Researcher: The target is a TetR C-terminal Firmicutes type domain-containing protein from Paenibacillus.
Target sequence: MTGILLIAQIVSSYPLSVRIFEEFSRHAEFLKIMFGTNGDLSYANRYKNFLAEQMIDKFSYLQPQDEKMHIPRDYLIAYMSSANFGILMHWLESGMKQTPQQMGRIMAQIINYGPIISSGLREK
Starting binder, a 67-residue minibinder: PPFSEEEFESLIEAVRVLFPFLSDEMRARFRRRLRGRPGGGTREERLASRREFLREVFDEVFDEVEQ

Co-folded model of the target and the binder:
């Protein structure tokens, strides 16, 4: 089944994002070996590419007309796959200090409002 | 073998979190490969054997999704 349902789905759902972090916390040791400093860095890049490919279908469904995109799809996909993976890895490697629920809220804010406004580095 | 049956099932669960497509057939192939491996050796040899098995599983899974 799709317990992860792809990190790409975080764009559209806070409850799904929480579930993803819950599943990752259950398997943190294996994930750190596969992706972390003790693992093969080629798997990290290969997984980011896998996530990017999943986003192609999702973003094409959400906006099928290229001319209505405000930025090119390939840059958006590259940004989101890398940033989402980076946030996950930081959480895992730093000891999972936030709960999956807290991580779901953090991810949803960043995705929906962008990092500068959602963080309060700039008001509006 | 470098992993117990319990450890193997935990590995498969982790792989399925990342790749929901992992079939029962692929799991069975990985289990047969695991069971065909000798255990024992020095601590360093056992750790290397565990890493080699993980690499084989990850390589095969990624090769499948990249087709």
């Amino acid at each position: 089944m799709t317990g992860i349902l792809l990190i790409a789905q975080i764009v559209s759902s806070y409850p799904l994002s929480v579930r993803i972090f819950e599943e990752f916390s259950r398997h943190a040791e294996f994930l750190k070996i596969m992706f972390g400093t003790n693992g093969d860095l080629s798997y990290a890049n290969r997984y980011k590419n896998f996530l990017a490919e999943q986003m192609i279908d999702k973003f094409s469904y959400l906006q099928p007309q290229d001319e209505k995109m405000h930025i090119p799809r390939d840059y958006l996909i590259a940004y989101m796959s890398s940033a989402n993976f980076g946030i996950l890895m930081h959480w895992l490697e730093s000891g999972m200090k936030q709960t999956p629920q807290q991580m779901g809220r953090i991810m949803a804010q960043i995705i929906n409002y962008g990092p500068i406004i959602s963080s309060g580095l700039r008001e509006k | 073998p470098p992993f117990s049956e319990e450890e193997f099932e935990s590995l498969i669960e982790a792989v399925r979190v990342l790749f929901p497509f992992l079939s029962d057939e692929m799991r069975a192939r990985f289990r047969r490969r695991l069971r065909g491996r000798p255990g024992g050796g020095t601590r360093e040899e056992r750790l290397a054997s565990r890493r080699e098995f993980l690499r084989e599983v990850f390589d095969e899974v990624f090769d499948e999704v990249e087709q």

Modeller: Everything I say about binding is an estimate drawn from modelled structures; no experiment has yet tested any of it.

Researcher: I was wondering whether you might tell me if Phe19→Leu together with Arg51→Tyr makes this binder a weaker binder of the target.

Modeller: Yes, a much weaker binder, by prediction. In the starting design, Phe19 sits in the loop after helix 1 and packs against the target's Met34, Tyr47 and Phe50, while Arg51 on helix 3 only grazes the target's Asn38. In the mutant, the model finds no reliable placement for either new residue. Leucine is smaller and lacks an aromatic ring, so it probably fills Phe19's place poorly, though the paired mutations can't be separated. The starting design stays the current lead.

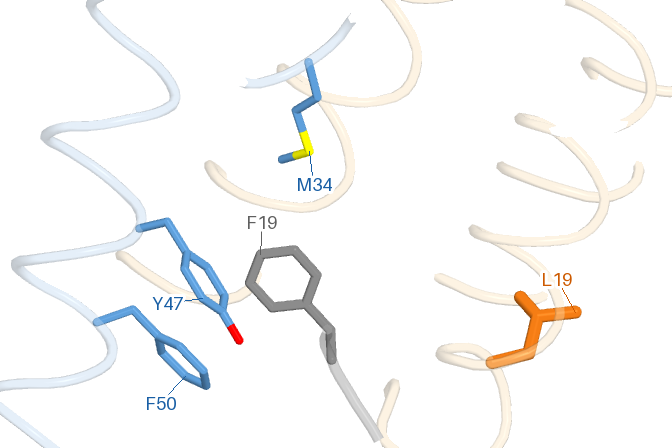
Phe19→Leu, with the old side chain in gray, the new one in orange and the target's Met34, Tyr47 and Phe50 in blue. In every panel, a dashed line is a polar contact in that particular model; the text counts only contacts that most of the models share.

Researcher: Does the pair Leu11→Ala and Glu13→Ser, both on helix 1, confer improved recognition of the target?

Modeller: No; predicted recognition is essentially unaffected. Leu11 rests on the target's Phe30 and Glu13 on its His27, and the smaller replacements keep only traces of those contacts. Elsewhere, Phe21 reaches the target's Phe50 and Leu54 reaches Phe30, while Ser10, Leu18 and Phe62 each lose a contact. These shifts may roughly cancel. The current lead is unchanged.

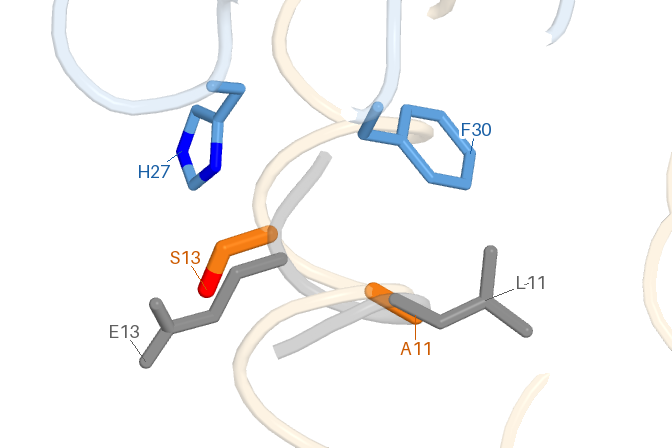
Leu11→Ala and Glu13→Ser, drawn with the target's His27 and Phe30.

Researcher: If you tried Leu18→Tyr with Val65→Phe in the binder, what outcome for binding would you anticipate?

Modeller: A steep decline, according to the model. Leu18, near the end of helix 1, packs among the target's Phe24, Leu31, Met34, Phe35 and Tyr47, and its backbone hydrogen-bonds to Tyr47. Val65, late in helix 3, touches the target's Phe50. The mutant has no dependable pose. Both new side chains are bulkier, so crowding is a plausible cause, but which one matters more is unclear. The current lead stands.

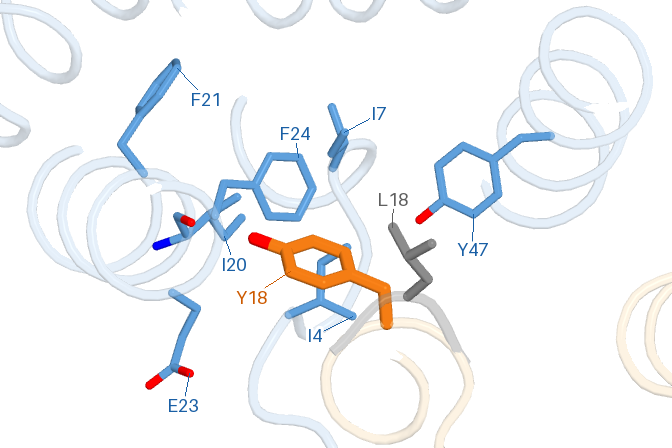
Leu18→Tyr, drawn with target residues including Phe24 and Tyr47.

Researcher: Would Val17→Ile plus Phe19→His make the binder a weaker one?

Modeller: Yes, far weaker, by prediction. Val17 on helix 1 packs on the target's Glu23 and Phe24, and Phe19 holds the contacts with Met34, Tyr47 and Phe50. Neither replacement is placed with confidence. Histidine is more polar than phenylalanine, which may suit this greasy patch badly; the part played by isoleucine can't be isolated. The current lead is kept.

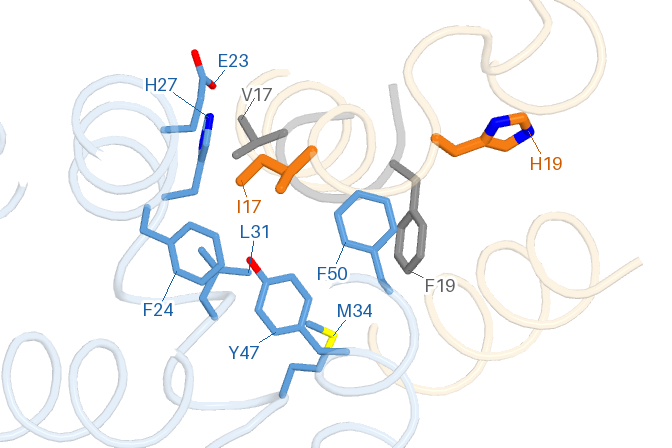
Val17→Ile and Phe19→His, drawn with target residues including Phe24, Met34, Tyr47 and Phe50.

Researcher: And Phe19→Tyr alone: does it improve recognition of the target?

Modeller: No, predicted recognition worsens greatly. This mutation stands by itself, so the loss belongs to position 19. The ring is retained, yet the model can no longer settle the residue against the target's Met34, Tyr47 and Phe50. The added hydroxyl, with its size and polarity, is the likely problem. The current lead remains.

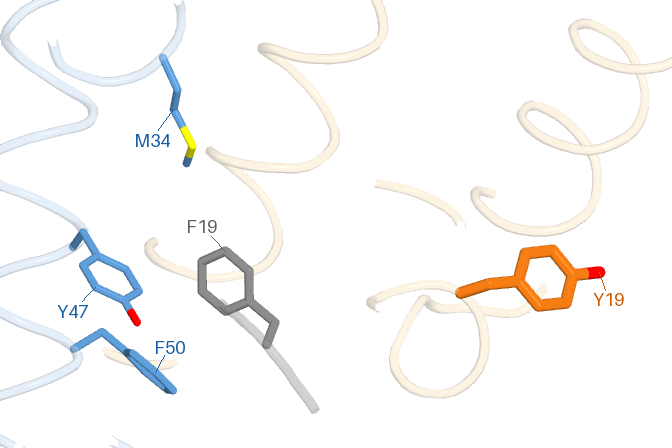
Phe19→Tyr, drawn with the target's Met34, Tyr47 and Phe50.

Researcher: If you tried Leu11→Phe on helix 1, what would you anticipate for binding?

Modeller: Essentially no change, as computed. Phe11 still packs on the target's Phe30, as Leu11 does. Around it, Ser10 loses Phe30, Leu18 loses Phe24 and Asp59 loses its packing on Tyr43. The larger ring seems to buy nothing that outweighs those small losses. The current lead is unchanged.

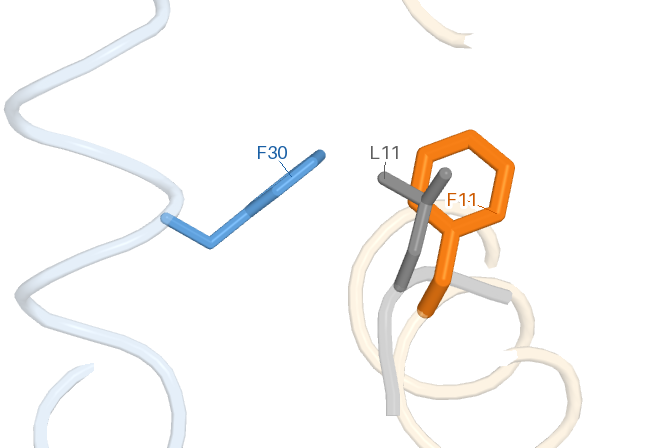
Leu11→Phe, drawn with the target's Phe30.

Researcher: I'd like to know whether Phe62→Arg with Val65→Ile, both on helix 3, gives a weaker binder.

Modeller: Yes, a much weaker one, the model predicts. Phe62 packs on the target's Met34, Tyr43, Arg46 and Tyr47, and Val65 on its Phe50. The mutant loses any trustworthy pose. Arginine would bring positive charge beside the target's own Arg46, a likely source of repulsion, though the isoleucine changes at the same time. The current lead stays.

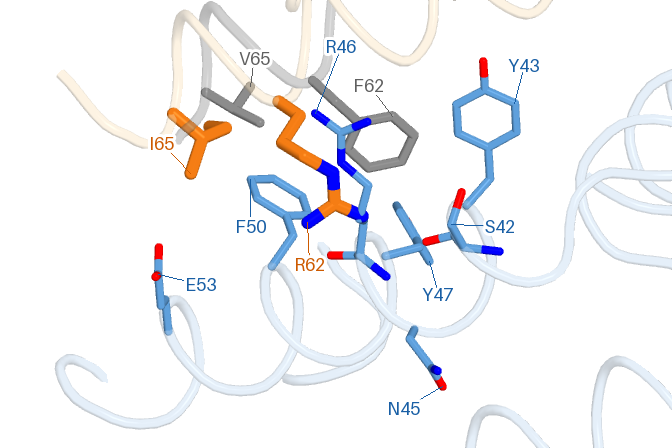
Phe62→Arg and Val65→Ile, drawn with target residues including Tyr43, Arg46, Tyr47 and Phe50.

Researcher: Does Phe19→Val combined with Arg55→Phe confer improved recognition?

Modeller: No, predicted recognition is far worse. Phe19 has its usual three partners, and Arg55 on helix 3 offers a backbone hydrogen bond to the target's Tyr43. Neither new residue is confidently placed. Valine is smaller than phenylalanine and has no ring, which probably leaves the Phe19 site underfilled; the effect of Phe55 can't be told apart. The current lead holds.

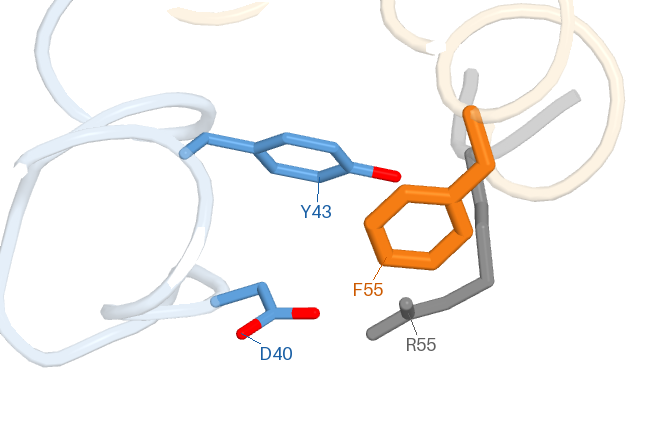
Arg55→Phe, drawn with the target's Asp40 and Tyr43.

Researcher: What outcome would you anticipate for Leu47→Arg with Phe58→Met, again on helix 3?

Modeller: An improvement, by prediction, and this mutant becomes the current lead. Position 47 has no steady contact with the target before or after. Phe58 packs on the target's Met34 and Tyr43; Met58 keeps both and adds Phe30. Methionine's flexible, nonpolar chain may adapt well here, but Arg47 could also contribute. Ser10 loses Phe30 and Phe62 loses Met34, so the gain isn't free.

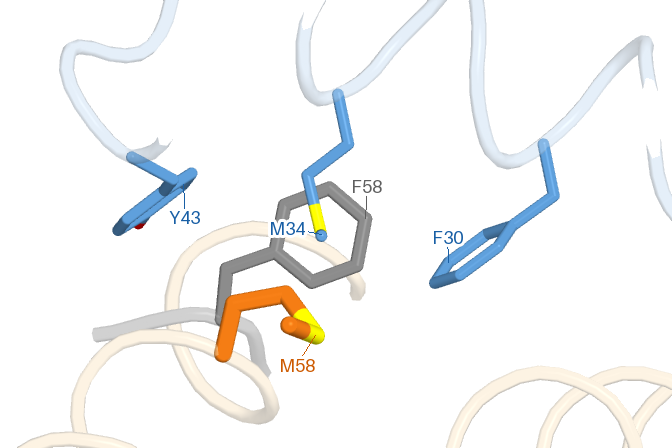
Phe58→Met, drawn with the target's Phe30, Met34 and Tyr43.

Researcher: Starting from that lead, does Leu11→Lys with Phe19→Asn make a weaker binder?

Modeller: Yes, much weaker, as modelled. Lys11 still packs on the target's Phe30, and Val15 joins it there. Phe19, which in this lead packs on Tyr47 and Phe50, becomes an asparagine that scarcely reaches Phe50, and Leu18's backbone hydrogen bond to Tyr47 disappears. Swapping an aromatic side chain for a small polar one is the likelier culprit, though the pair isn't separated. The current lead is retained.

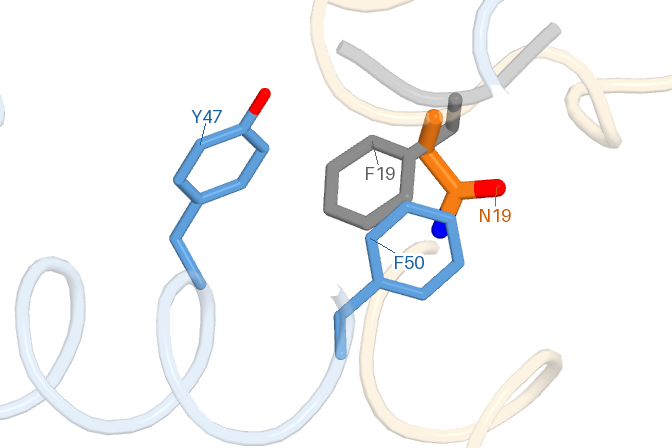
Phe19→Asn, drawn with the target's Tyr47 and Phe50.

Researcher: Does Met58→Glu confer improved recognition of the target?

Modeller: No, predicted recognition worsens sharply. Met58 packs on the target's Phe30, Met34 and Tyr43, whereas Glu58 has no reliable pose. A negative charge probably sits badly among those largely nonpolar neighbours. This is a single mutation, so the loss is its own. The current lead keeps Met58.

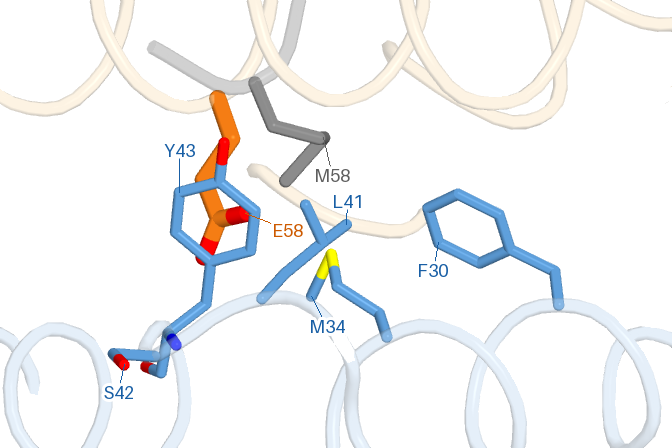
Met58→Glu, drawn with target residues including Phe30, Met34 and Tyr43.

Researcher: If you tried Ala14→Thr and Arg16→Lys on helix 1, what would you anticipate?

Modeller: Essentially no change in predicted binding. Ala14 packs on the target's His27 and Phe30; Thr14 keeps both, touches Leu31 and adds a hydrogen bond to His27. Position 16 makes no steady target contact either way. Phe3 gains Phe30 while Pro20 loses Thr2. The contacts look slightly richer, and they don't explain why no benefit follows. The current lead is unchanged.

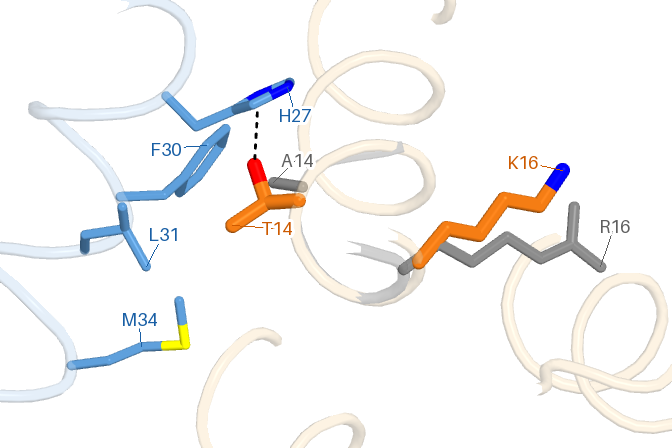
Ala14→Thr and Arg16→Lys, drawn with the target's His27, Phe30, Leu31 and Met34.

Researcher: Would Phe62→Ile with Val65→Glu weaken the binder?

Modeller: Yes, severely, by prediction. Phe62 now packs on the target's Tyr43, Arg46 and Tyr47, and Val65 on Phe50. With both replaced, no dependable pose remains. Isoleucine lacks the aromatic ring, and glutamate puts charge beside Phe50; either could hurt, and this mutant can't say which. The current lead stays.

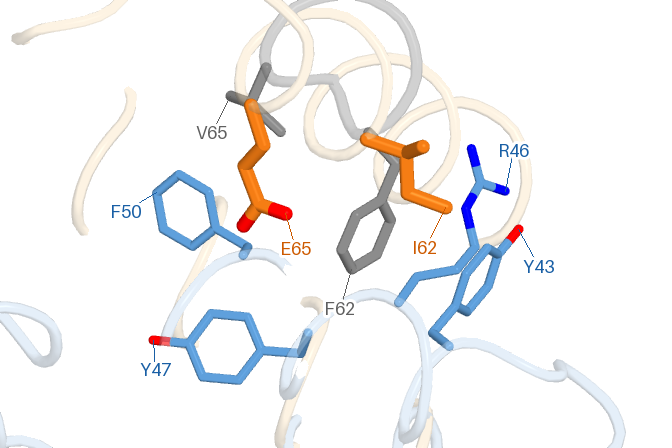
Phe62→Ile and Val65→Glu, drawn with the target's Tyr43, Arg46, Tyr47 and Phe50.

Researcher: Does Leu54→Glu, on helix 3, improve recognition?

Modeller: Yes, predicted recognition improves, and Glu54 joins the current lead. Leu54 packs on the target's Phe30, and Glu54 still does. Arg51 now also packs on the target's Ile33. Glutamate's chain is long enough to keep touching Phe30 while its charge may stay near solvent, but the contacts only partly account for the gain.

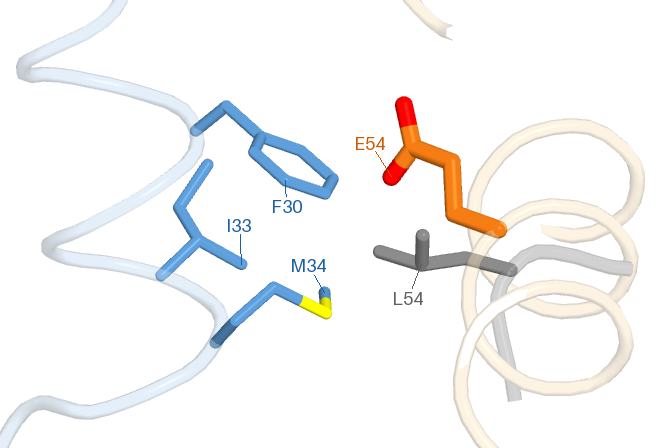
Leu54→Glu, drawn with the target's Phe30, Ile33 and Met34.

Researcher: What would you anticipate from Phe62→Val alone?

Modeller: A large decline, as computed. Phe62's packing on the target's Tyr43, Arg46 and Tyr47 gives way to a valine with no confident placement. Here nothing else changes, so position 62 carries the loss. Valine is smaller and not aromatic, and probably can't cover the same surface. The current lead keeps Phe62.

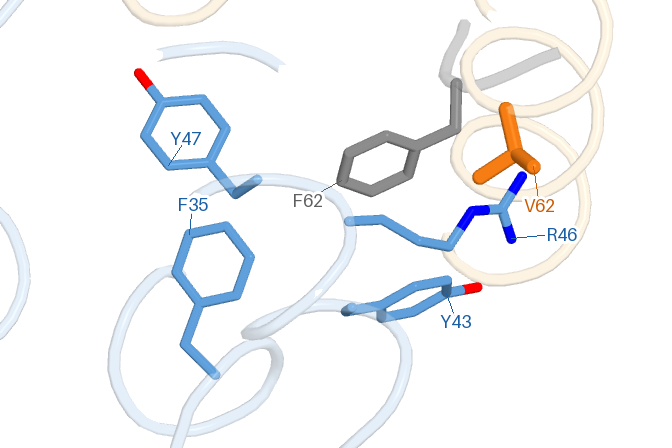
Phe62→Val, drawn with the target's Phe35, Tyr43, Arg46 and Tyr47.

Researcher: Is the binder weaker with Leu18→Val and Phe19→Asp together?

Modeller: Yes, far weaker in the predictions. Leu18 packs on the target's Leu31, Phe35 and Tyr47, with its backbone hydrogen bond to Tyr47; Phe19 packs on Tyr47 and Phe50. The model can't place either replacement securely. Aspartate brings charge to a nonpolar site, a likely penalty, while valine's share stays unknown. The current lead is unchanged.

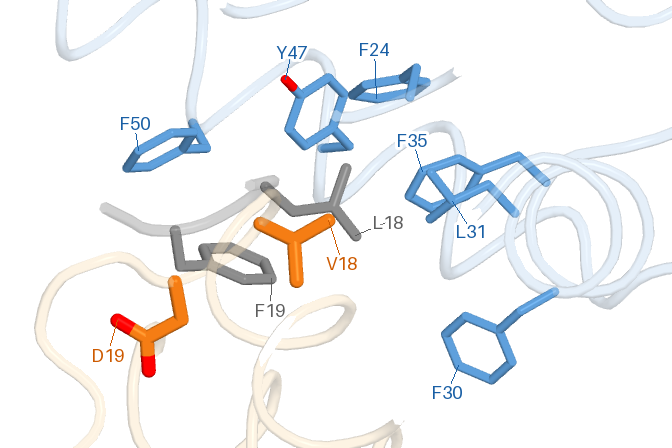
Leu18→Val and Phe19→Asp, drawn with target residues including Leu31, Phe35, Tyr47 and Phe50.

Researcher: Does Glu66→Ile, near the end of helix 3, confer improved recognition?

Modeller: No, predicted recognition is much worse. Glu66 forms a salt bridge with the target's Arg46; Ile66 hardly meets it. Asp59 picks up a salt bridge to Arg46, but that evidently doesn't compensate. Losing a negative charge opposite Arg46 is the probable reason. The current lead keeps Glu66.

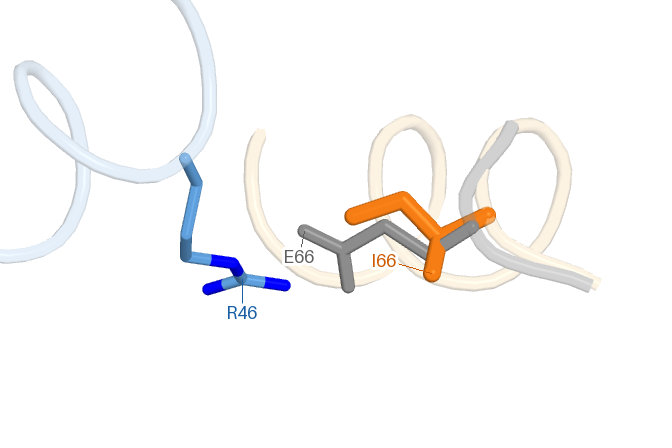
Glu66→Ile, drawn with the target's Arg46.

Researcher: If you tried Arg55→Lys in the binder, what would you anticipate?

Modeller: An improvement, by prediction, so Lys55 enters the current lead. The backbone hydrogen bond to the target's Tyr43 survives, and the residue now packs on Met34 and Gly39 as well. Those added contacts may explain the gain. One blemish is that Asp59 comes near the target's Asp40, a pairing of like charges.

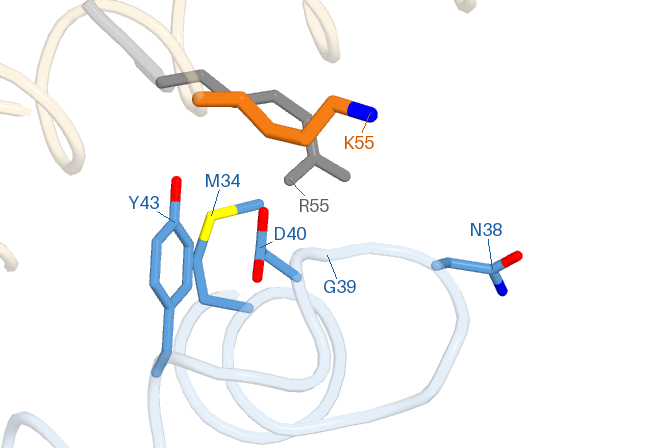
Arg55→Lys, drawn with target residues including Met34, Gly39, Asp40 and Tyr43.

Researcher: Which design stands as the overall best, and how does it compare with the start?

Modeller: It is the lead carrying Leu47→Arg, Leu54→Glu, Arg55→Lys and Phe58→Met. It is predicted to bind far better than the starting design, with a confidently modelled interface.
Final binder sequence: PPFSEEEFESLIEAVRVLFPFLSDEMRARFRRRLRGRPGGGTREERRASRREFEKEVMDEVFDEVEQ

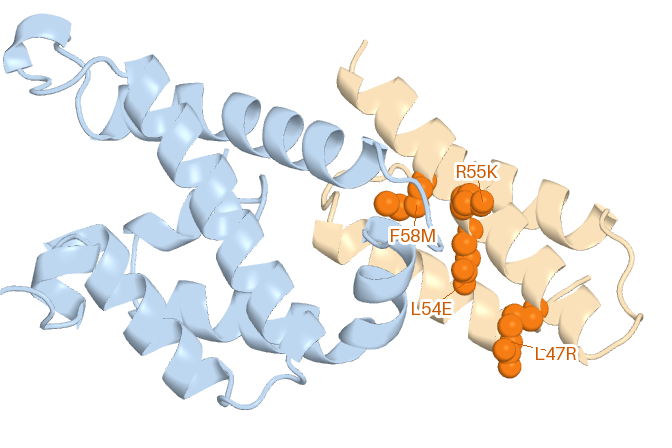
The whole final complex, with the target in pale blue, the binder in pale orange and the side chains that differ from the start as orange spheres.

Researcher: So what does this target want from a binder?

Modeller: The predictions favor a nonpolar core with charge around it. Position 19 wants phenylalanine, facing the target's Tyr47 and Phe50: all six replacements fare far worse, though only tyrosine is tried alone. Position 62 also wants phenylalanine, against Tyr43, Arg46 and Tyr47; valine alone is enough to cause a large loss. Position 58 favors methionine, with the caveat that it arrives alongside Arg47, and it should not carry glutamate.

Around that core, glutamate at 66 suits the target's Arg46, and Asp63 makes the same kind of salt bridge, though it is never varied. Glutamate at 54 and lysine at 55 each help on their own. So charge is welcome at some helix 3 positions and harmful at others only a few residues away.

Leu18, Val17 and Val65 are best left alone, but that advice is tentative, since they change only alongside other residues. Position 11 tolerates phenylalanine, and alanine when paired with Ser13; like position 14, it offers little predicted gain. Above all, avoid shrinking or adding polarity to Phe19, shrinking Phe62, or removing the negative charge that faces Arg46.